# Fitting a nanobody to the helices of VapC

A surface that mixes charged and oily side chains poses an awkward chemical problem: a binder must cover the hydrophobic parts without stranding charges away from water. Here that surface lies mostly on helices of the bacterial ribonuclease VapC, and the binder is a nanobody. All structures and binding effects below are predicted by computer, not measured.

Target: MGSLTLPAGGLVYLDANGLIYSVERVEPYRTLLEPMWQAAQDSDITLVSSPILIIEALVKPLRDGNAEIEMQYRELFRANAIRLLEASYPIFEDAARLRAEARLTTPDAIHAATALQVGCALFITNDTDFRRVEGLPIAILDDLADDGQF

Starting nanobody: QVQLQESGGGLVQAGDSLRLSCAASGRTFRIFVMGWFRQAPGKEREFVAGIKLKDGSTHYADFVKGRFTISRDNVKNTVYLQMNSLKPEDTAVYYCAADRFPLISTSAILYDYWGQGTQVTVSS

Numbering runs sequentially along each chain, without an antibody scheme. Every mutation is in the nanobody, and each mutant is compared with the current lead, the best design so far. The first lead is the starting sequence, which cannot be placed reliably on VapC.

## 1. What does p.Ser107Met do in CDR3?

Prediction: It ranks worse. A small hydroxyl side chain becomes a long, hydrophobic one, but neither version docks convincingly, so contacts cannot explain the result.

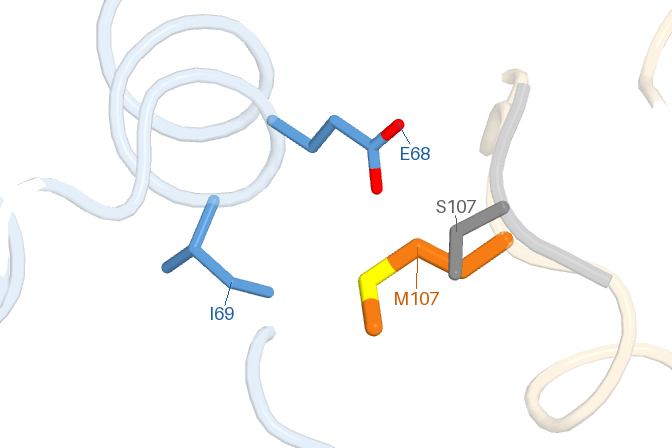
The p.Ser107Met mutation, with the old side chain gray, the new one orange, and target Glu68 and Ile69 blue. In every panel, a dashed line is a polar contact in that particular model; the discussion ignores those that don't recur across predictions.

## 2. How does p.Asp99Ala fare in CDR3?

Prediction: The mutation is computed to be unfavorable. Alanine removes a negative charge, and the nanobody's placement stays uncertain.

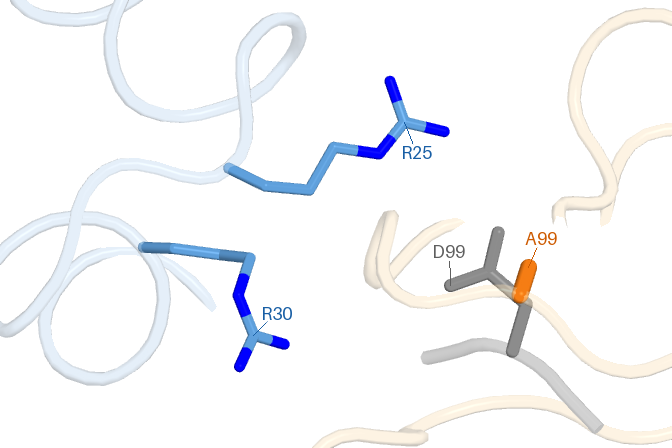
The p.Asp99Ala mutation with target Arg25 and Arg30.

## 3. What about p.Asp99Asn?

Prediction: This is a predicted loss, again without a reliable pose. Asparagine keeps aspartate's shape but, like alanine, is neutral, which suggests that the charge matters.

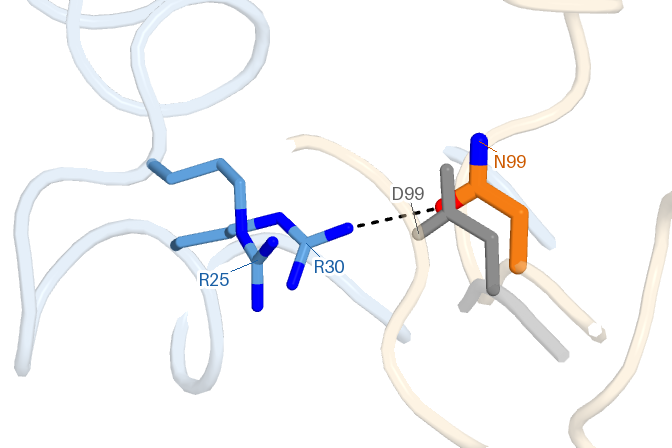
The p.Asp99Asn mutation with target Arg25 and Arg30.

## 4. Does p.Ser107His suit CDR3?

Prediction: The mutant ranks worse. A polar ring in place of serine leaves the binding geometry unresolved.

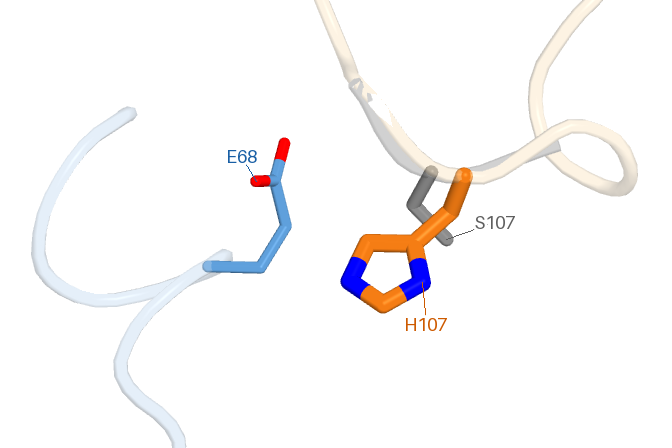
The p.Ser107His mutation with target Glu68.

## 5. What comes of p.Phe101Tyr in CDR3?

Prediction: It is predicted to be harmful. Tyrosine adds only a hydroxyl to the ring, and neither model is trustworthy enough to show why that matters.

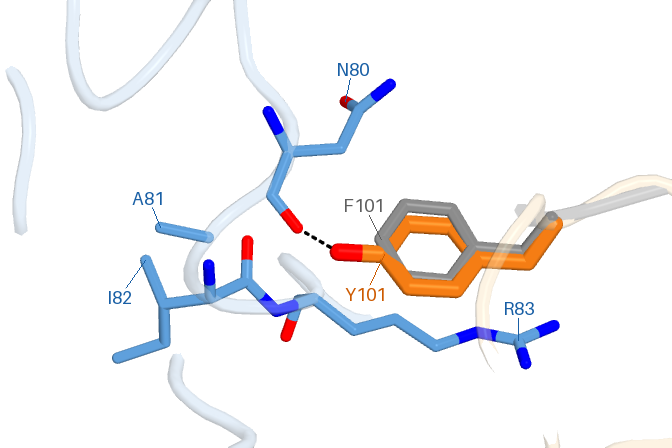
The p.Phe101Tyr mutation, with the old binder laid onto the new pose, by target Asn80, Ala81, Ile82 and Arg83.

## 6. And p.Phe101Pro?

Prediction: The result is a predicted loss. Proline removes the aromatic ring and constrains the backbone, and no dependable pose emerges.

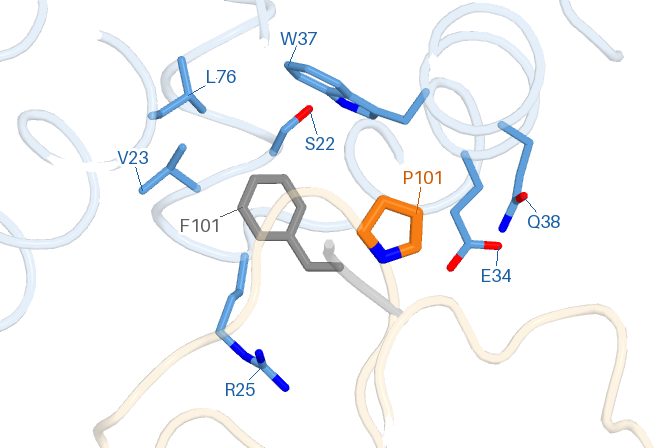
The p.Phe101Pro mutation with target residues including Ser22, Val23, Trp37 and Leu76.

## 7. How does CDR3 take p.Ser107Tyr?

Prediction: The change is computed to be unfavorable. Tyrosine keeps a hydroxyl but mounts it on a bulky ring, and the docking remains ambiguous.

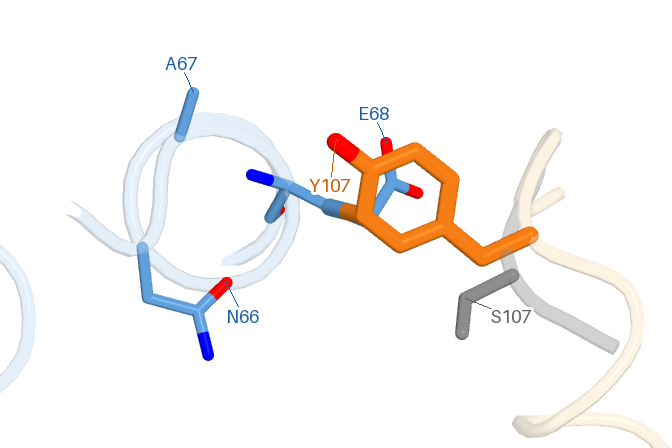
The p.Ser107Tyr mutation with target Asn66, Ala67 and Glu68.

## 8. What does p.Ser107Lys offer?

Prediction: It ranks worse, with the pose still unsettled. Methionine, histidine, tyrosine and lysine differ in chemistry but are all larger than serine, so a small residue may be preferred.

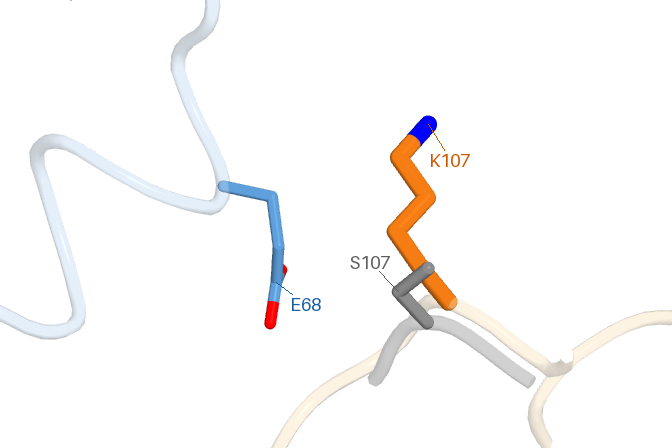
The p.Ser107Lys mutation with target Glu68.

## 9. What happens with p.Lys54Gln in CDR2?

Prediction: This mutation is predicted to be harmful. A neutral amide replaces the positive charge without yielding a credible complex, so the starting sequence remains the current lead.

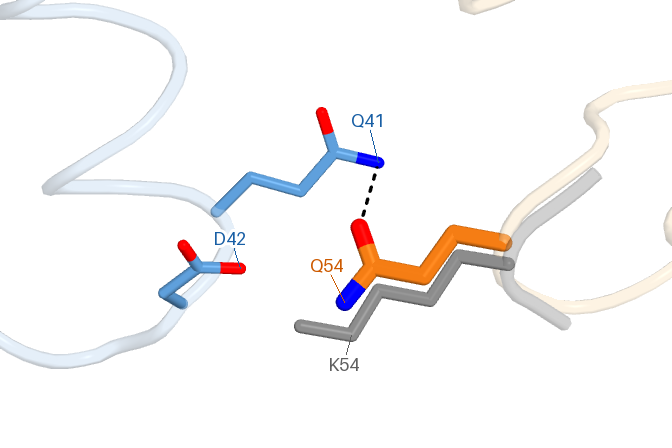
The p.Lys54Gln mutation with target Gln41 and Asp42.

## 10. What happens with p.Lys54His?

Prediction: The mutant ranks far better and becomes the current lead. The nanobody now has a well-defined pose, in which His54 rests against target Gln41 and hydrogen-bonds to that residue's backbone and to target Asp42.

Since glutamine ranks worse than lysine, losing the charge is probably not enough. The likelier advantage is histidine's compact ring, which combines a flat packing surface with hydrogen-bonding nitrogens.

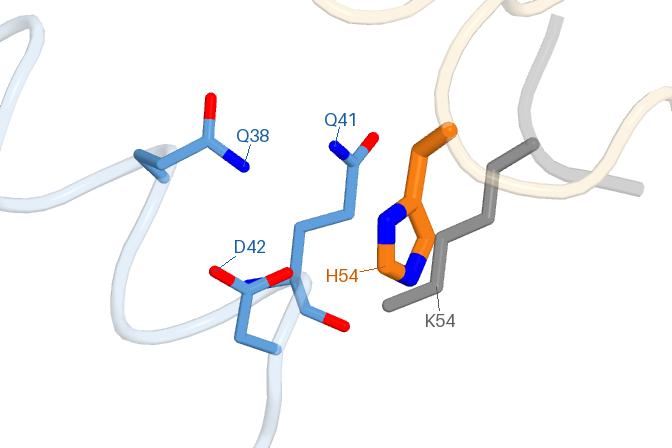
The p.Lys54His mutation with target Gln38, Gln41 and Asp42.

## 11. Does p.Ile109Asn matter in CDR3?

Prediction: It is a predicted gain and joins His54 in the current lead. Neither isoleucine nor asparagine touches VapC consistently, so contacts do not explain it. A polar residue may simply suit this part of the loop.

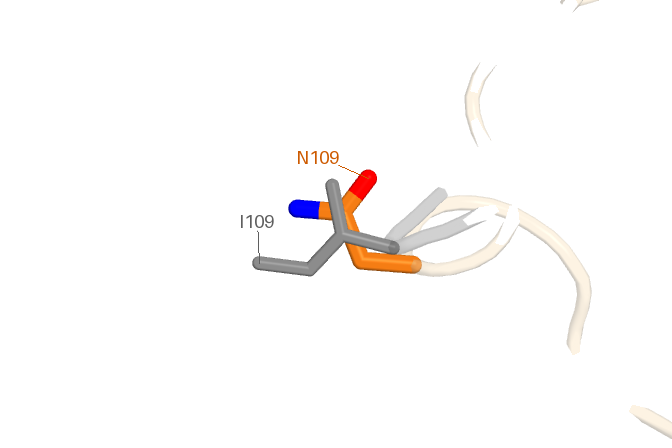
The p.Ile109Asn mutation, with no target residue close enough to draw.

## 12. What does p.Pro102Ile do in CDR3?

Prediction: The mutation is computed to be favorable and is carried forward. Proline touches only target Trp37, while isoleucine keeps that contact and also reaches target Gln41 and Leu76. Its branched hydrocarbon plausibly covers this largely hydrophobic patch more fully. In CDR1, the nanobody's Arg30 also comes to lie against target Glu34.

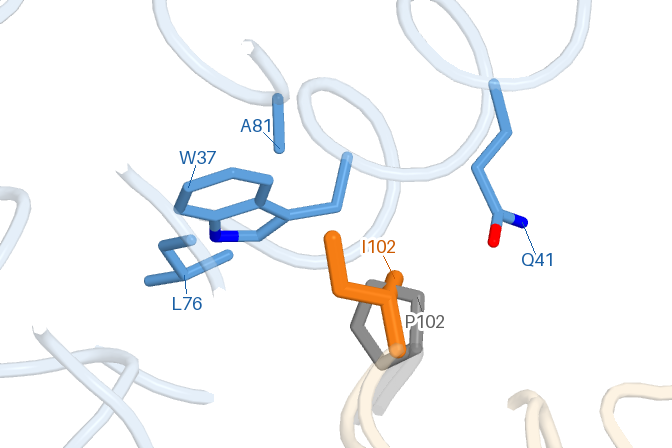
The p.Pro102Ile mutation with target Trp37, Gln41, Leu76 and Ala81.

## 13. How does p.Arg100Asn fare in CDR3?

Prediction: It ranks far worse. Arg100 forms salt bridges with target Glu27 and Glu34, hydrogen-bonds to Thr31, and lies along Glu34 and the target's Arg30, despite the latter's like charge.

Asparagine still touches Glu34 and hydrogen-bonds to it and to target Arg30, but loses the salt bridges and the Thr31 bond, probably a poor trade. The nanobody's own Arg30 gains a salt bridge to Glu34 and leaves target Pro35.

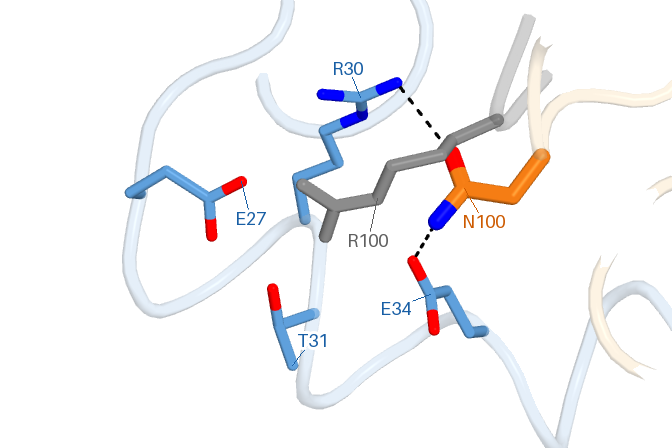
The p.Arg100Asn mutation with target Glu27, Arg30, Thr31 and Glu34.

## 14. What follows from p.Phe101Leu in CDR3?

Prediction: A large predicted loss follows. In the current lead, Phe101 nestles against target Ser22, Val23, Trp37 and Leu76. With leucine, the nanobody can no longer be placed reliably. Hydrophobicity alone seems insufficient, and the patch may need a broad, flat ring.

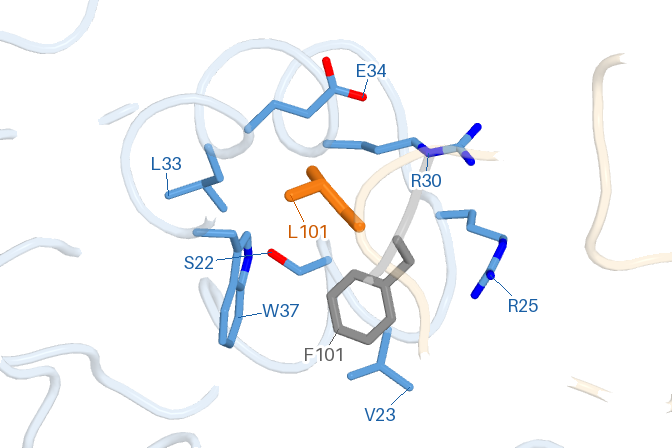
The p.Phe101Leu mutant laid onto the earlier design's pose, with target residues including Ser22, Val23 and Trp37.

## 15. Where does p.Arg100Lys rank?

Prediction: It ranks far below the current lead. Lysine keeps the salt bridge to target Glu34 and stays near the like charge of target Arg30, but gives up arginine's packing and its links to Glu27 and Thr31. The nanobody's Arg30 loses contact with target Glu34 and Pro35, although Phe101 gains target Arg25.

Taken with asparagine, this suggests that the site needs arginine's wide guanidinium group, which can engage several partners at once.

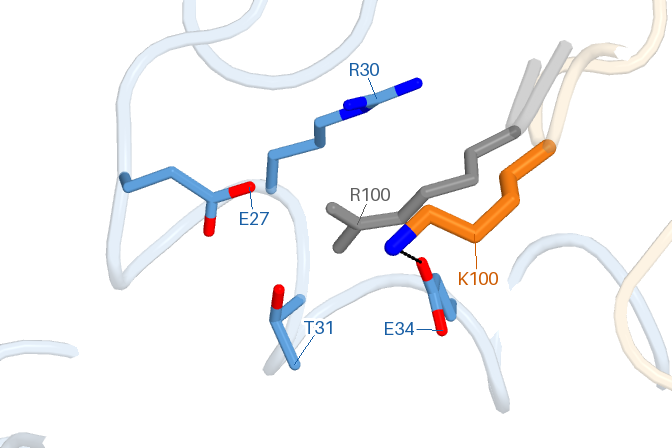
The p.Arg100Lys mutation with target Glu27, Arg30, Thr31 and Glu34.

## 16. Does p.Leu103Phe suit CDR3?

Prediction: It is computed to be strongly unfavorable. Leucine sits against target Gln72, Glu75 and Leu76. Phenylalanine keeps the last two and reaches Ala79 and Ala81, but leaves Gln72, while neighboring Ile102 loses target Leu76. The larger ring may disturb the loop's fit by more than its new contacts repay.

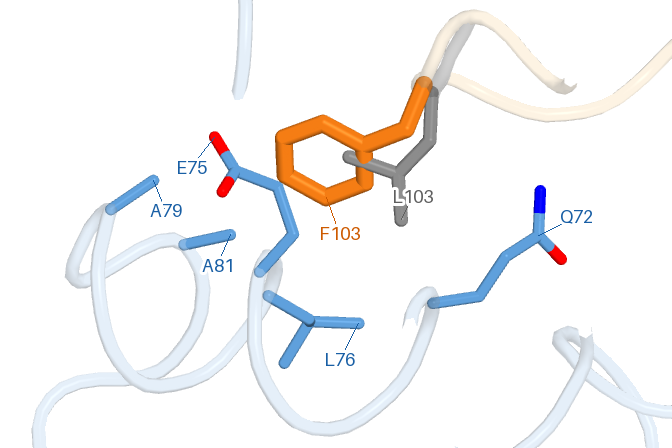
The p.Leu103Phe mutation with target Gln72, Glu75, Leu76, Ala79 and Ala81.

## 17. How does p.Phe101Tyr fare in the current lead?

Prediction: Here it is predicted to be very harmful. Phenylalanine's contacts with target Ser22, Val23, Trp37 and Leu76 give way to an uncertain pose. A hydroxyl may be hard to accommodate in this mostly nonpolar spot. With leucine and proline also ranking worse, the preference appears to be for a plain aromatic ring.

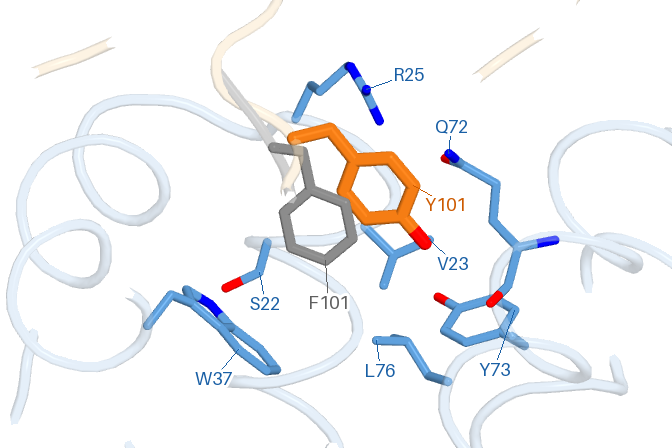
The p.Phe101Tyr mutant laid onto the earlier design's pose, with target residues including Ser22, Val23, Trp37 and Leu76.

## 18. What does p.Phe32Asn do in CDR1?

Prediction: The mutant ranks worse. Phenylalanine lies across target Trp37, Gln38 and Gln41, whereas asparagine offers only a hydrogen bond to Gln41. The nanobody's Arg30 trades its packing against target Glu34 and Pro35 for a hydrogen bond to Gln38 and a salt bridge to Asp42, and Phe101 gains target Arg25. These additions apparently do not make up for the lost packing.

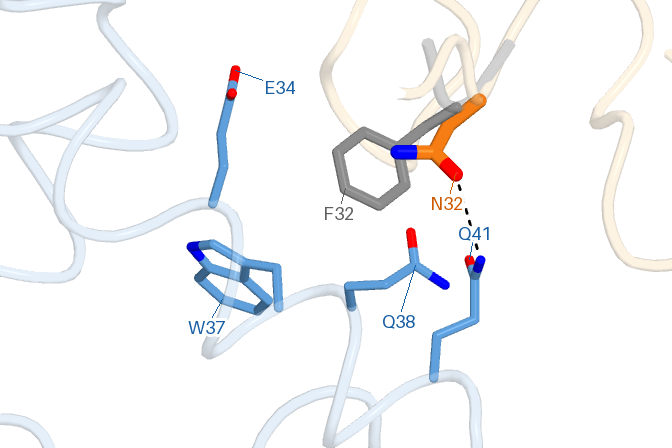
The p.Phe32Asn mutation with target Glu34, Trp37, Gln38 and Gln41.

## The resulting design

The best design overall is mutant 12, carrying p.Lys54His, p.Ile109Asn and p.Pro102Ile. It ranks far better than the start, and its interface is predicted with confidence.

Final nanobody: QVQLQESGGGLVQAGDSLRLSCAASGRTFRIFVMGWFRQAPGKEREFVAGIKLHDGSTHYADFVKGRFTISRDNVKNTVYLQMNSLKPEDTAVYYCAADRFILISTSANLYDYWGQGTQVTVSS

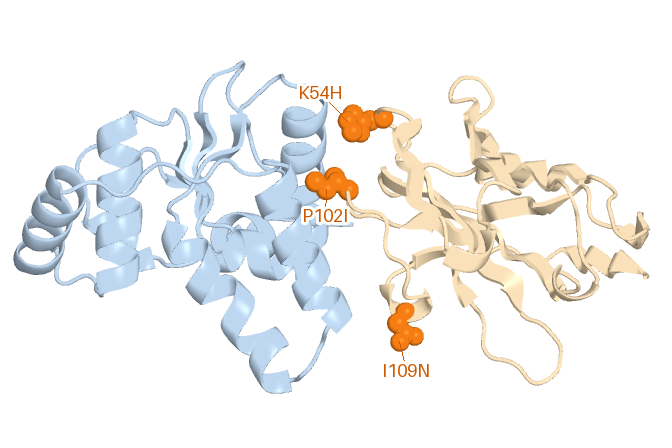
The whole final complex, with the target pale blue, the binder pale orange, and side chains that differ from the start as orange spheres.

## What VapC wants from a binder

The predictions favor a hydrophobic center around target Trp37 and Leu76, covered by the nanobody's Phe32, Phe101, Ile102 and Leu103. Shape seems to count: plain aromatic rings at 32 and 101, and branched aliphatic chains at 102 and 103.

Around that center, they favor matched charges. Nanobody Arg100 spans target Glu27 and Glu34, while Asp99 pairs with target Arg25 and Arg30. Histidine is preferred at 54, where the final model retains its packing against target Gln41 but not the earlier hydrogen bonds. Serine is preferred at 107, beside target Glu68, and asparagine at 109, away from the target. Nanobody Phe29, Arg30, Ser105, Leu110 and Asp112 also make modelled contacts but are untested by mutation.

The predictions argue against shortening Arg100, replacing Phe101 even with a close relative, enlarging Leu103, or trading the Phe32 ring for a small amide. Neutralizing Asp99 and enlarging Ser107 are also disfavored, though that evidence comes only from designs with uncertain poses.